Nanobody variants against a blue copper protein-like target

The target is a blue copper protein-like protein from Solanales: MASSSTTKFLCLFLILGLASPSLATEHVVGDLLGWNLLVDFNAWASARVFKVGDTLRFNYLPLVHNVVRLPNEASLLNCITDTKLFIDGSGSTSFALNQIGDFYFCSSLFTDCLLNLKMKVSVVA

The starting nanobody, numbered sequentially along its chain like the target, is: QVQLVESGGGLVQAGGSLRLSCVVSGSVLRVIDMGWYRQAPGKQRELVAAIASEGKIYYVDSVKGRFTISKDNAKKTVYLQMNSLKPEDTADYFCNLRILGGLFFNVWGQGTQVTVSS

Computed backbone of the complex, before any changes:
């Protein structure tokens, strides 16, 4: 019964393959300008739809900017970064949008957050 | 070698005004932002005002409406106009410059003292 087992394996692989590529978008935050003080991220984010399974890609210079995720809108508005849920300073940060709801991001370096290097992302199904 | 020299501090009566200047010397390829910080005796240095290269501005709440940050790119100078000064504004004021492309991402001046008498 080698063909039956091979057929089951191929069908499972094919179903998983078809489902995965069509559901995910990588959003390059700030497009060509990247994650910096030059971009209005409220406008950038408002022009887009973010779905569960999508990813965000942040491109920036290490040590100049970073990416932190904050727990709520109050922390973002007041730049309270000591409550951060996530931090990466590598220069190329990928973040998976794995649930419905709001996600809050800023750069916690120096004056970045206070100068509005911050973004709210709303994720839908 | 980038250097920052602050000037314009001094003794002033409450309600008075001072204008601080910060002159940038040396070769700078790209400025990210500039800022004024202050440090009162026994306290940590705190941000007072900042200006991004593209013009976004921040003020700490205690100085909003009283202080104005500005820059003159031709003179390589950052200003802090301080009006309606209060005794709690008494501090050493420091200019800060954040730059790209060198060994120094963050450059500080030596400070200028502001004393506001009641």
């Amino acid at each position: 019964m080698a063909s039956s087992s091979t057929t089951k394996f191929l069908c499972l692989f094919l179903i998983l393959g078809l489902a995965s590529p069509s559901l995910a978008t990588e959003h390059v935050v700030g497009d060509l300008l990247g994650w910096n003080l030059l971009v209005d991220f409220n406008a950038w984010a408002s022009a887009r739809v973010f779905k569960v399974g999508d990813t965000l890609r942040f491109n920036y210079l290490p040590l100049v900017h970073n990416v932190v995720r904050l727990p709520n809108e109050a922390s973002l508005l007041n730049c309270i970064t000591d409550t951060k849920l996530f931090i990466d300073g590598s220069g190329s940060t990928s973040f998976a949008l794995n649930q419905i709801g709001d996600f809050y991001f800023c750069s916690s370096l120096f004056t970045d957050c206070l100068l509005n290097l911050k973004m709210k992302v709303s994720v839908v199904a | 070698q980038v250097q920052l020299v602050e000037s314009g501090g001094g003794l002033v009566q409450a309600g008075g005004s001072l204008r601080l200047s910060c002159v940038v010397s040396g070769s700078v390829l790209r400025v990210i932002d500039m800022g004024w910080y202050r440090q009162a005796p026994g306290k940590q240095r705190e941000l007072v005002a900042a200006i991004a290269s593209e013009g976004k501005i921040y003020y700490v709440d205690s100085v909003k409406g009283r202080f104005t940050i500005s820059k003159d790119n031709a003179k390589k100078t950052v200003y802090l106009q301080m009006n309606s000064l209060k005794p709690e504004d008494t501090a050493d004021y420091f200019c800060n410059l954040r730059i790209l492309g060198g060994l120094f991402f963050n450059v500080w001046g030596q400070g200028t003292q502001v004393t506001v008498s009641s």

All structures and outcomes described here are computed predictions, and none has been measured in the laboratory.

1. The binder change D33→G is predicted to diminish binding sharply relative to the starting design, which serves as the first template (the best design so far). In CDR1, D33 hydrogen-bonds to target T111 and rests against target L115, although it lies near the like charge of target D112. With glycine, the binder cannot be placed reliably on the target. Losing the side chain, or loosening the backbone, may cost more than relieving the repulsion gains. The template keeps D33.

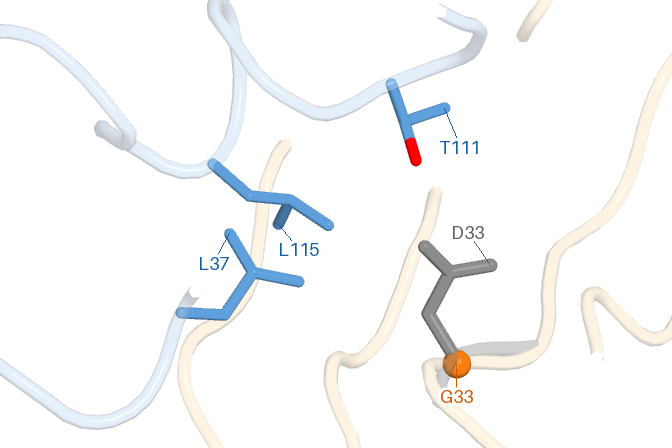
D33→G is overlaid on the template's pose near target L37, T111 and L115, with the old residue gray, the new one orange and the target blue. Here and below, any dashes link polar atoms that lie close in one sampled model; some don't hold up in repeat predictions, and the text doesn't count them.

2. K56→W/Y58→I, in CDR2, is strongly disfavored by the calculation. In the template, K56 hydrogen-bonds to the backbone of target L37 and leans on target L115, while Y58 meets target L114. The variant has no trustworthy binding arrangement, so its contacts cannot be read. The bulky indole, the loss of the tyrosine ring or both could be responsible, and neither change is kept.

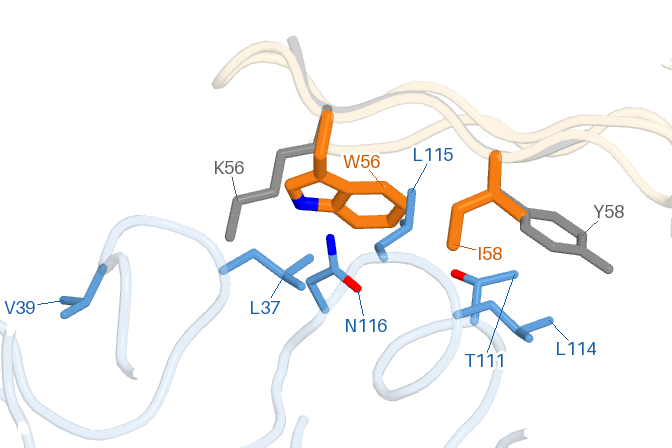
K56→W/Y58→I is superimposed on the template's pose beside target L37, L114, L115 and N116.

3. K56→R is predicted to boost binding. Arginine preserves lysine's hydrogen bond to the backbone of target L37 and adds bonds to the backbone of target V39, L115 and N116, while its packing shifts from L115 to L37. Its guanidinium group donates hydrogen bonds in several directions, which plausibly suits these exposed carbonyls. This variant becomes the template.

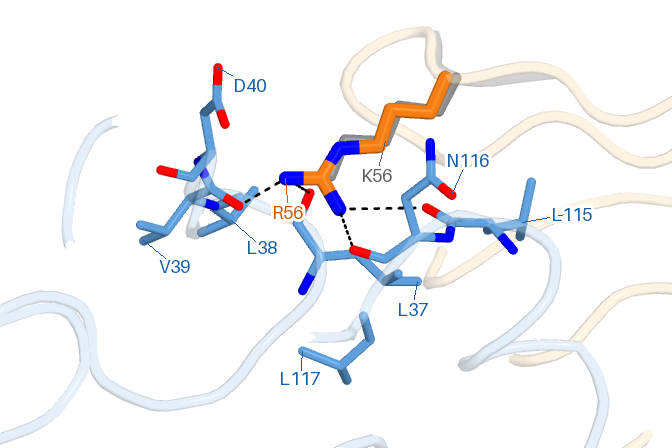
K56→R is shown among target L37, V39, L115 and N116.

4. The pair D33→I/F104→I is expected to hurt badly. It removes the hydrogen bond from D33 to target T111, along with the CDR3 ring at 104 that lies against target F110, and no dependable complex emerges. Isoleucine offers neither a polar group nor a flat aromatic face, but the two effects cannot be separated here. The template stands.

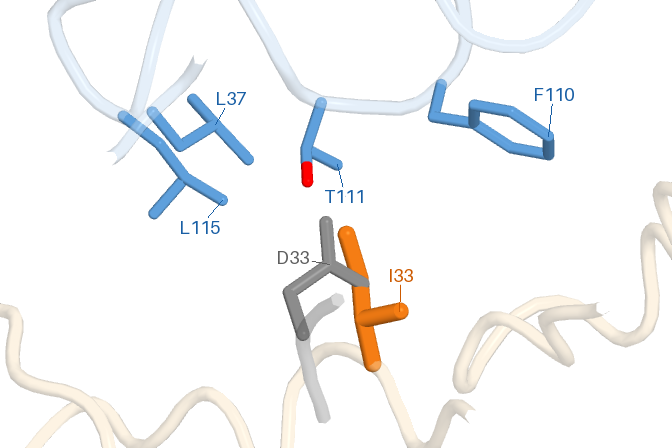
D33→I appears with target L37, F110, T111 and L115.

5. On its own, D33→V is predicted to be severely damaging. Valine cannot reproduce aspartate's hydrogen bond to target T111, and the binder's placement is again uncertain. A nonpolar side chain might seem suited to nearby target L115, but valine, like isoleucine, branches right beside the backbone and may crowd this spot. The change is dropped.

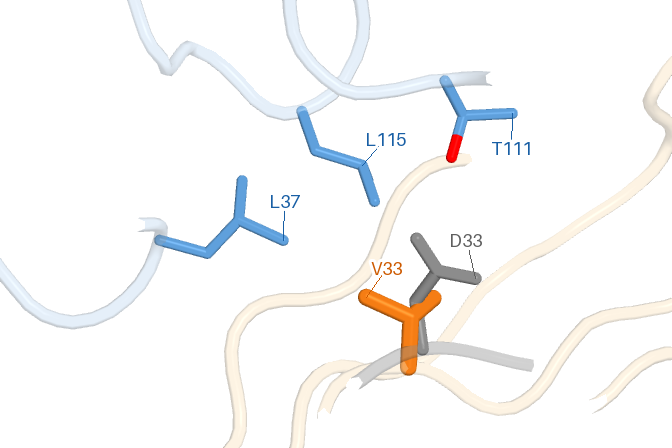
D33→V is drawn next to target L37, T111 and L115.

6. The calculation favors E54→T/I57→T. Each CDR2 threonine keeps its predecessor's contact: position 54 sits against target L38, and 57 only grazes target L115. Elsewhere, binder A50 gains contact with target T111, R56 moves its packing from target L37 to L115, and binder A52 loses target L37. Binder D33 also no longer lies close to target D112. Less charge repulsion may contribute, though neither change can be credited alone. Both enter the template.

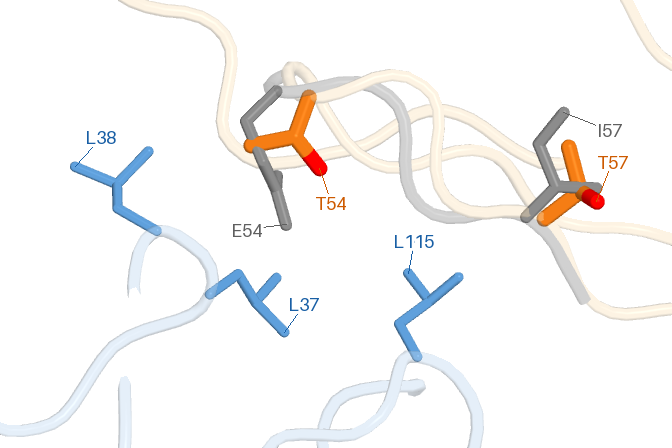
E54→T/I57→T is shown with target L37, L38 and L115.

7. R30→I/I99→Y is expected to help. In CDR1, R30 only brushes target L38, and the isoleucine replacing it has no lasting contact with the target. Position 99, in CDR3, has none before or after. The contacts therefore do not explain the result, although an effect on loop shape is possible. Both changes are carried forward.

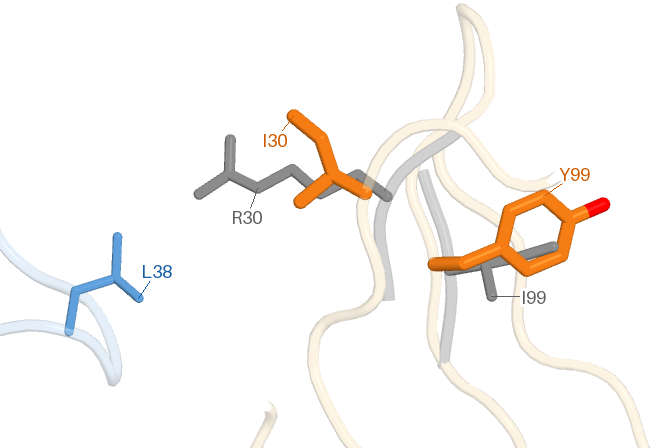
R30→I/I99→Y is pictured with target L38.

8. D33→S/F104→Y is predicted to be advantageous. Serine gives up aspartate's hydrogen bond to target T111 and only skims target L37, T111 and L115, so that bond appears dispensable in this setting. The ring at 104 stays on target V64 but exchanges target F110 for L63, remaining on nonpolar loop residues. The gain could come from a small, uncharged residue at 33, from the repositioned ring or from both. This is the new template.

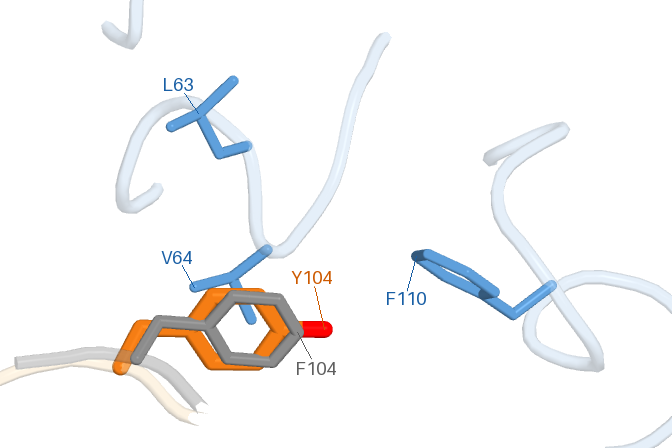
F104→Y is seen alongside target L63, V64 and F110.

9. Y104→R is predicted to be tolerated, with little net effect. Tyrosine's contacts with target L63 and V64 disappear, arginine finds no stable partner, and binder I32 loses target V64. However, binder F105 now covers target L63 and V64, and binder N106 settles against target F110. Neighboring residues seem to compensate, keeping the hydrophobic patch occupied. The template retains Y104.

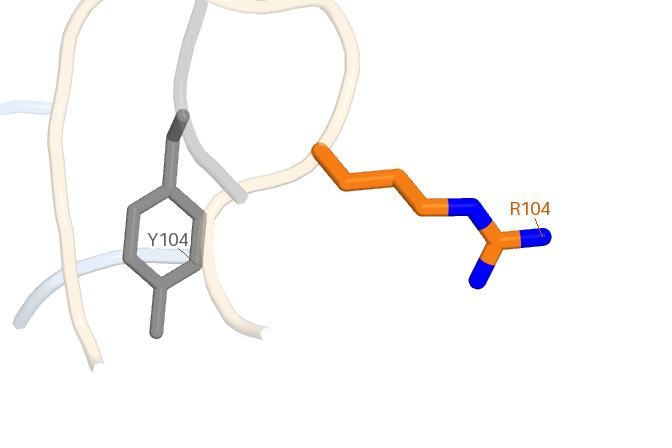
Y104→R is shown with the template laid onto the variant's pose, and no target residue is near enough to draw.

10. Y104→L is predicted to diminish binding. Leucine touches target L63 and V64 just as tyrosine does, so the contacts alone do not account for the loss. One reading is that this patch prefers an aromatic ring: leucine occupies it without supplying one, whereas arginine leaves it to binder F105. Tyrosine stays.

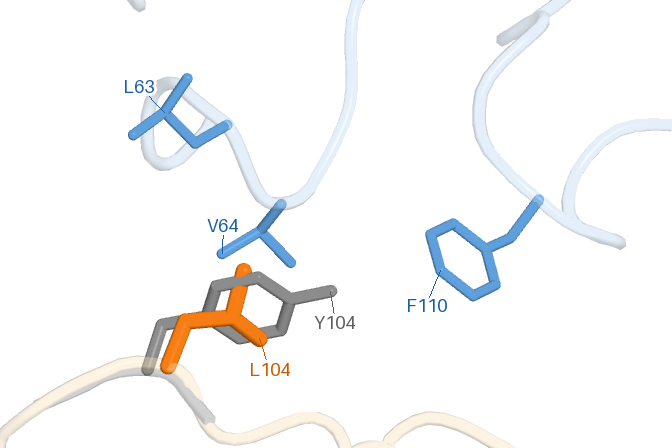
Y104→L is drawn with target L63, V64 and F110.

11. T54→S/N106→D is disfavored by the calculation. Without threonine's methyl group, position 54 loses its packing against target L38 and only brushes target L37. Position 106 remains in marginal contact with target F110 but now brings a negative charge toward that nonpolar ring. Either could be costly, even though binder R56 gains a hydrogen bond to the backbone of target L115. Neither change is adopted.

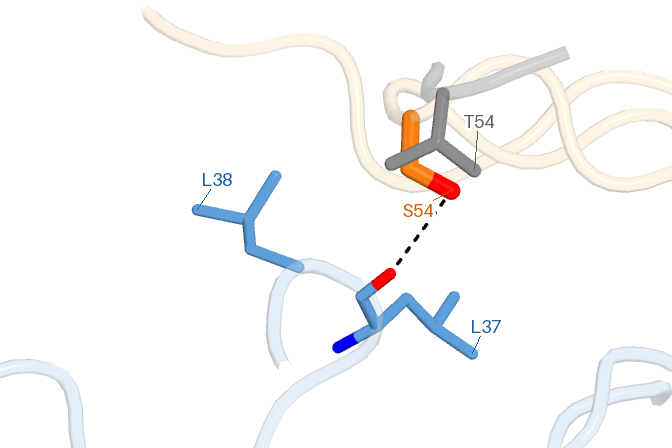
T54→S appears beside target L37 and L38.

12. S33→A/Y104→R is expected neither to help nor to hurt. Alanine keeps serine's faint contacts with target L37 and L115, though not T111. As in variant 9, R104 leaves target L63 and V64 to binder F105, binder N106 meets target F110, and binder I32 loses target V64. Since Y104→R alone is also neutral, the serine hydroxyl probably matters little, and small size may be what counts. The template is unchanged.

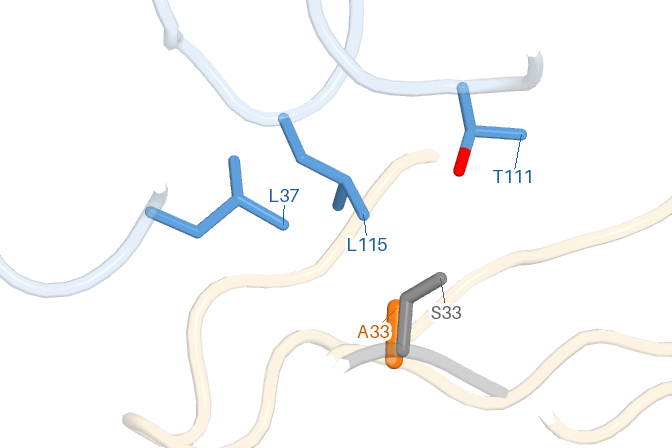
S33→A is shown near target L37, T111 and L115.

13. R56→Q/Y104→W is expected to hurt. In this template, R56 lies along target L115 and N116, whereas the shorter glutamine reaches only L115. Tryptophan at 104 holds target V64 but trades target L63 for F110, resembling the earlier phenylalanine. The loss may reflect reduced reach at 56, the shifted ring or both, and the pair is set aside.

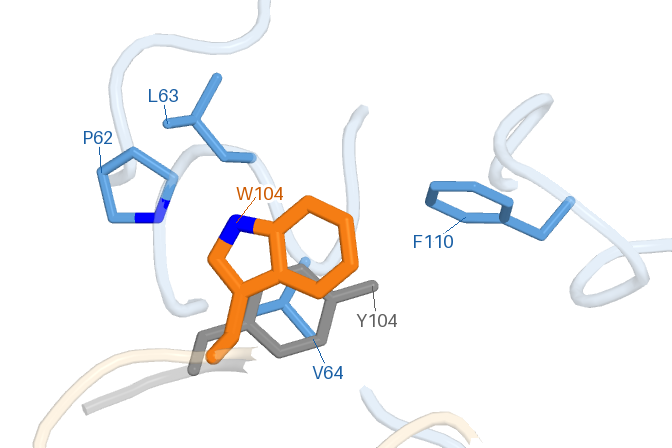
Y104→W is pictured among target P62, L63, V64 and F110.

14. The calculation neither favors nor disfavors Y58→F. Both rings rest against L114, in a helical part of the target. Because phenylalanine lacks only the hydroxyl, the useful feature is probably the ring's nonpolar face against the leucine. Y58 remains in the template.

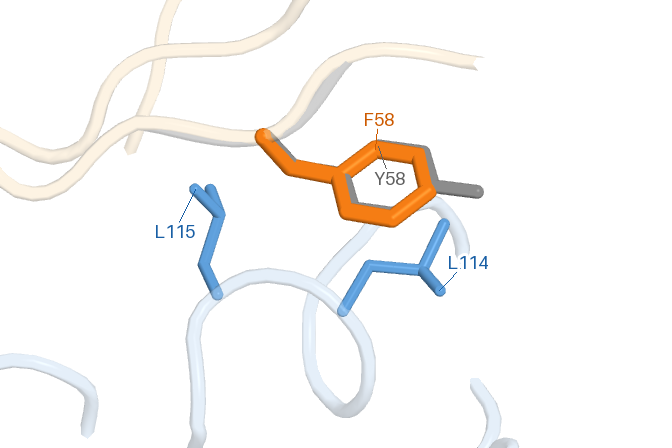
Y58→F is drawn beside target L114 and L115.

15. A52→F/Y104→I is predicted to be highly damaging. In the template, the small CDR2 residue A52 fits against target L115, and Y104 covers target L63 and V64. The variant yields no reliable docked structure. Phenylalanine may overfill the space at 52, and isoleucine may share leucine's shortcoming at 104, but neither change is tested alone. Both are discarded.

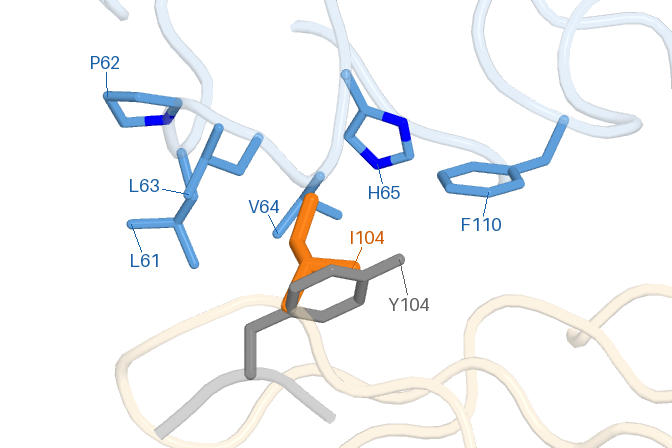
Y104→I is overlaid on the template's pose near target L61, L63, V64 and F110.

16. T54→I/R56→T is predicted to be tolerated, leaving binding about the same. Isoleucine maintains the contact with target L38, and threonine at 56 still meets target L115 and N116. Arginine thus seems replaceable in this setting, where its earlier hydrogen bonds are no longer steady, although opposing effects of the two changes could cancel. The template stays as it is.

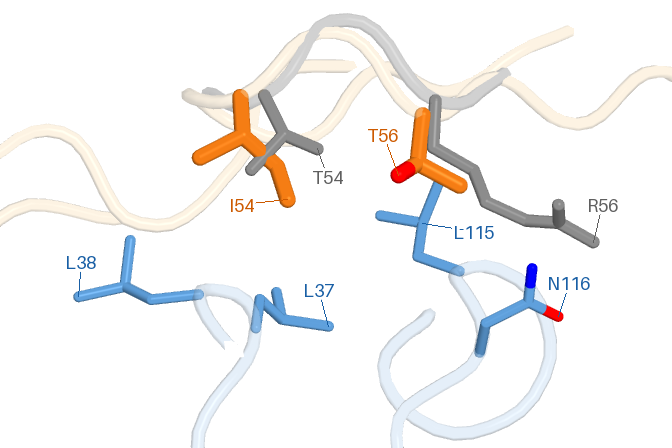
T54→I/R56→T is shown with target L37, L38, L115 and N116.

The best design overall is variant 8, which carries R30→I/D33→S/E54→T/K56→R/I57→T/I99→Y/F104→Y. The calculation strongly favors it over the starting design and models its interface with confidence. Its sequence is: QVQLVESGGGLVQAGGSLRLSCVVSGSVLIVISMGWYRQAPGKQRELVAAIASTGRTYYVDSVKGRFTISKDNAKKTVYLQMNSLKPEDTADYFCNLRYLGGLYFNVWGQGTQVTVSS

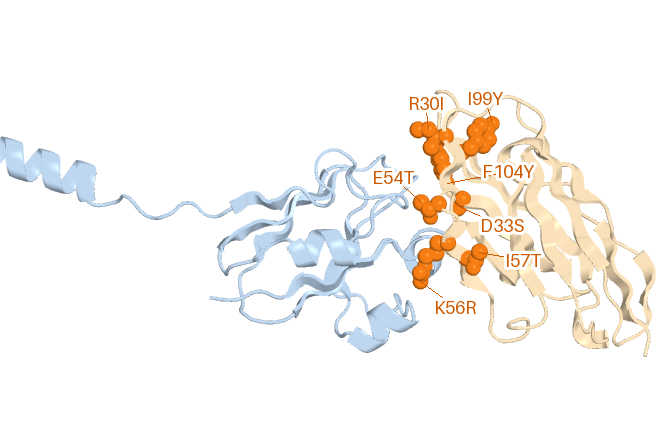
The final complex shows the target in pale blue and the binder in pale orange, with side chains that differ from the start as orange spheres.

The predictions favor a binder that covers this target's exposed nonpolar residues while anchoring itself through polar contacts. Binder R98 supplies that anchor, forming a salt bridge with target D112, hydrogen-bonding to the backbone of target V64 and resting against target F110. Around it, binder I32 meets target V64, L100 meets target L61, framework L47 meets target T111, and A50 meets target T111 and L115. These positions are never varied, so their importance is inferred from the modelled structure alone.

Among the varied binder positions, the predictions favor a small side chain at 33, serine or alanine, and an aromatic ring at 58 against target L114. Position 54 appears to suit threonine or isoleucine, both of which reach target L38. At 56, arginine is favored over lysine, although threonine is tolerated alongside I54. Target L63 and V64 seem best covered by an aromatic ring, supplied by binder Y104 or its neighbor F105.

The calculation argues against glycine or valine at binder position 33 and leucine at 104. Isoleucine at 33, 58 or 104, phenylalanine at 52, serine at 54, glutamine at 56, tryptophan at 56 or 104, and aspartate at 106 also merit caution, though each appears only in disfavored pairs, so its own share of the predicted loss is unknown.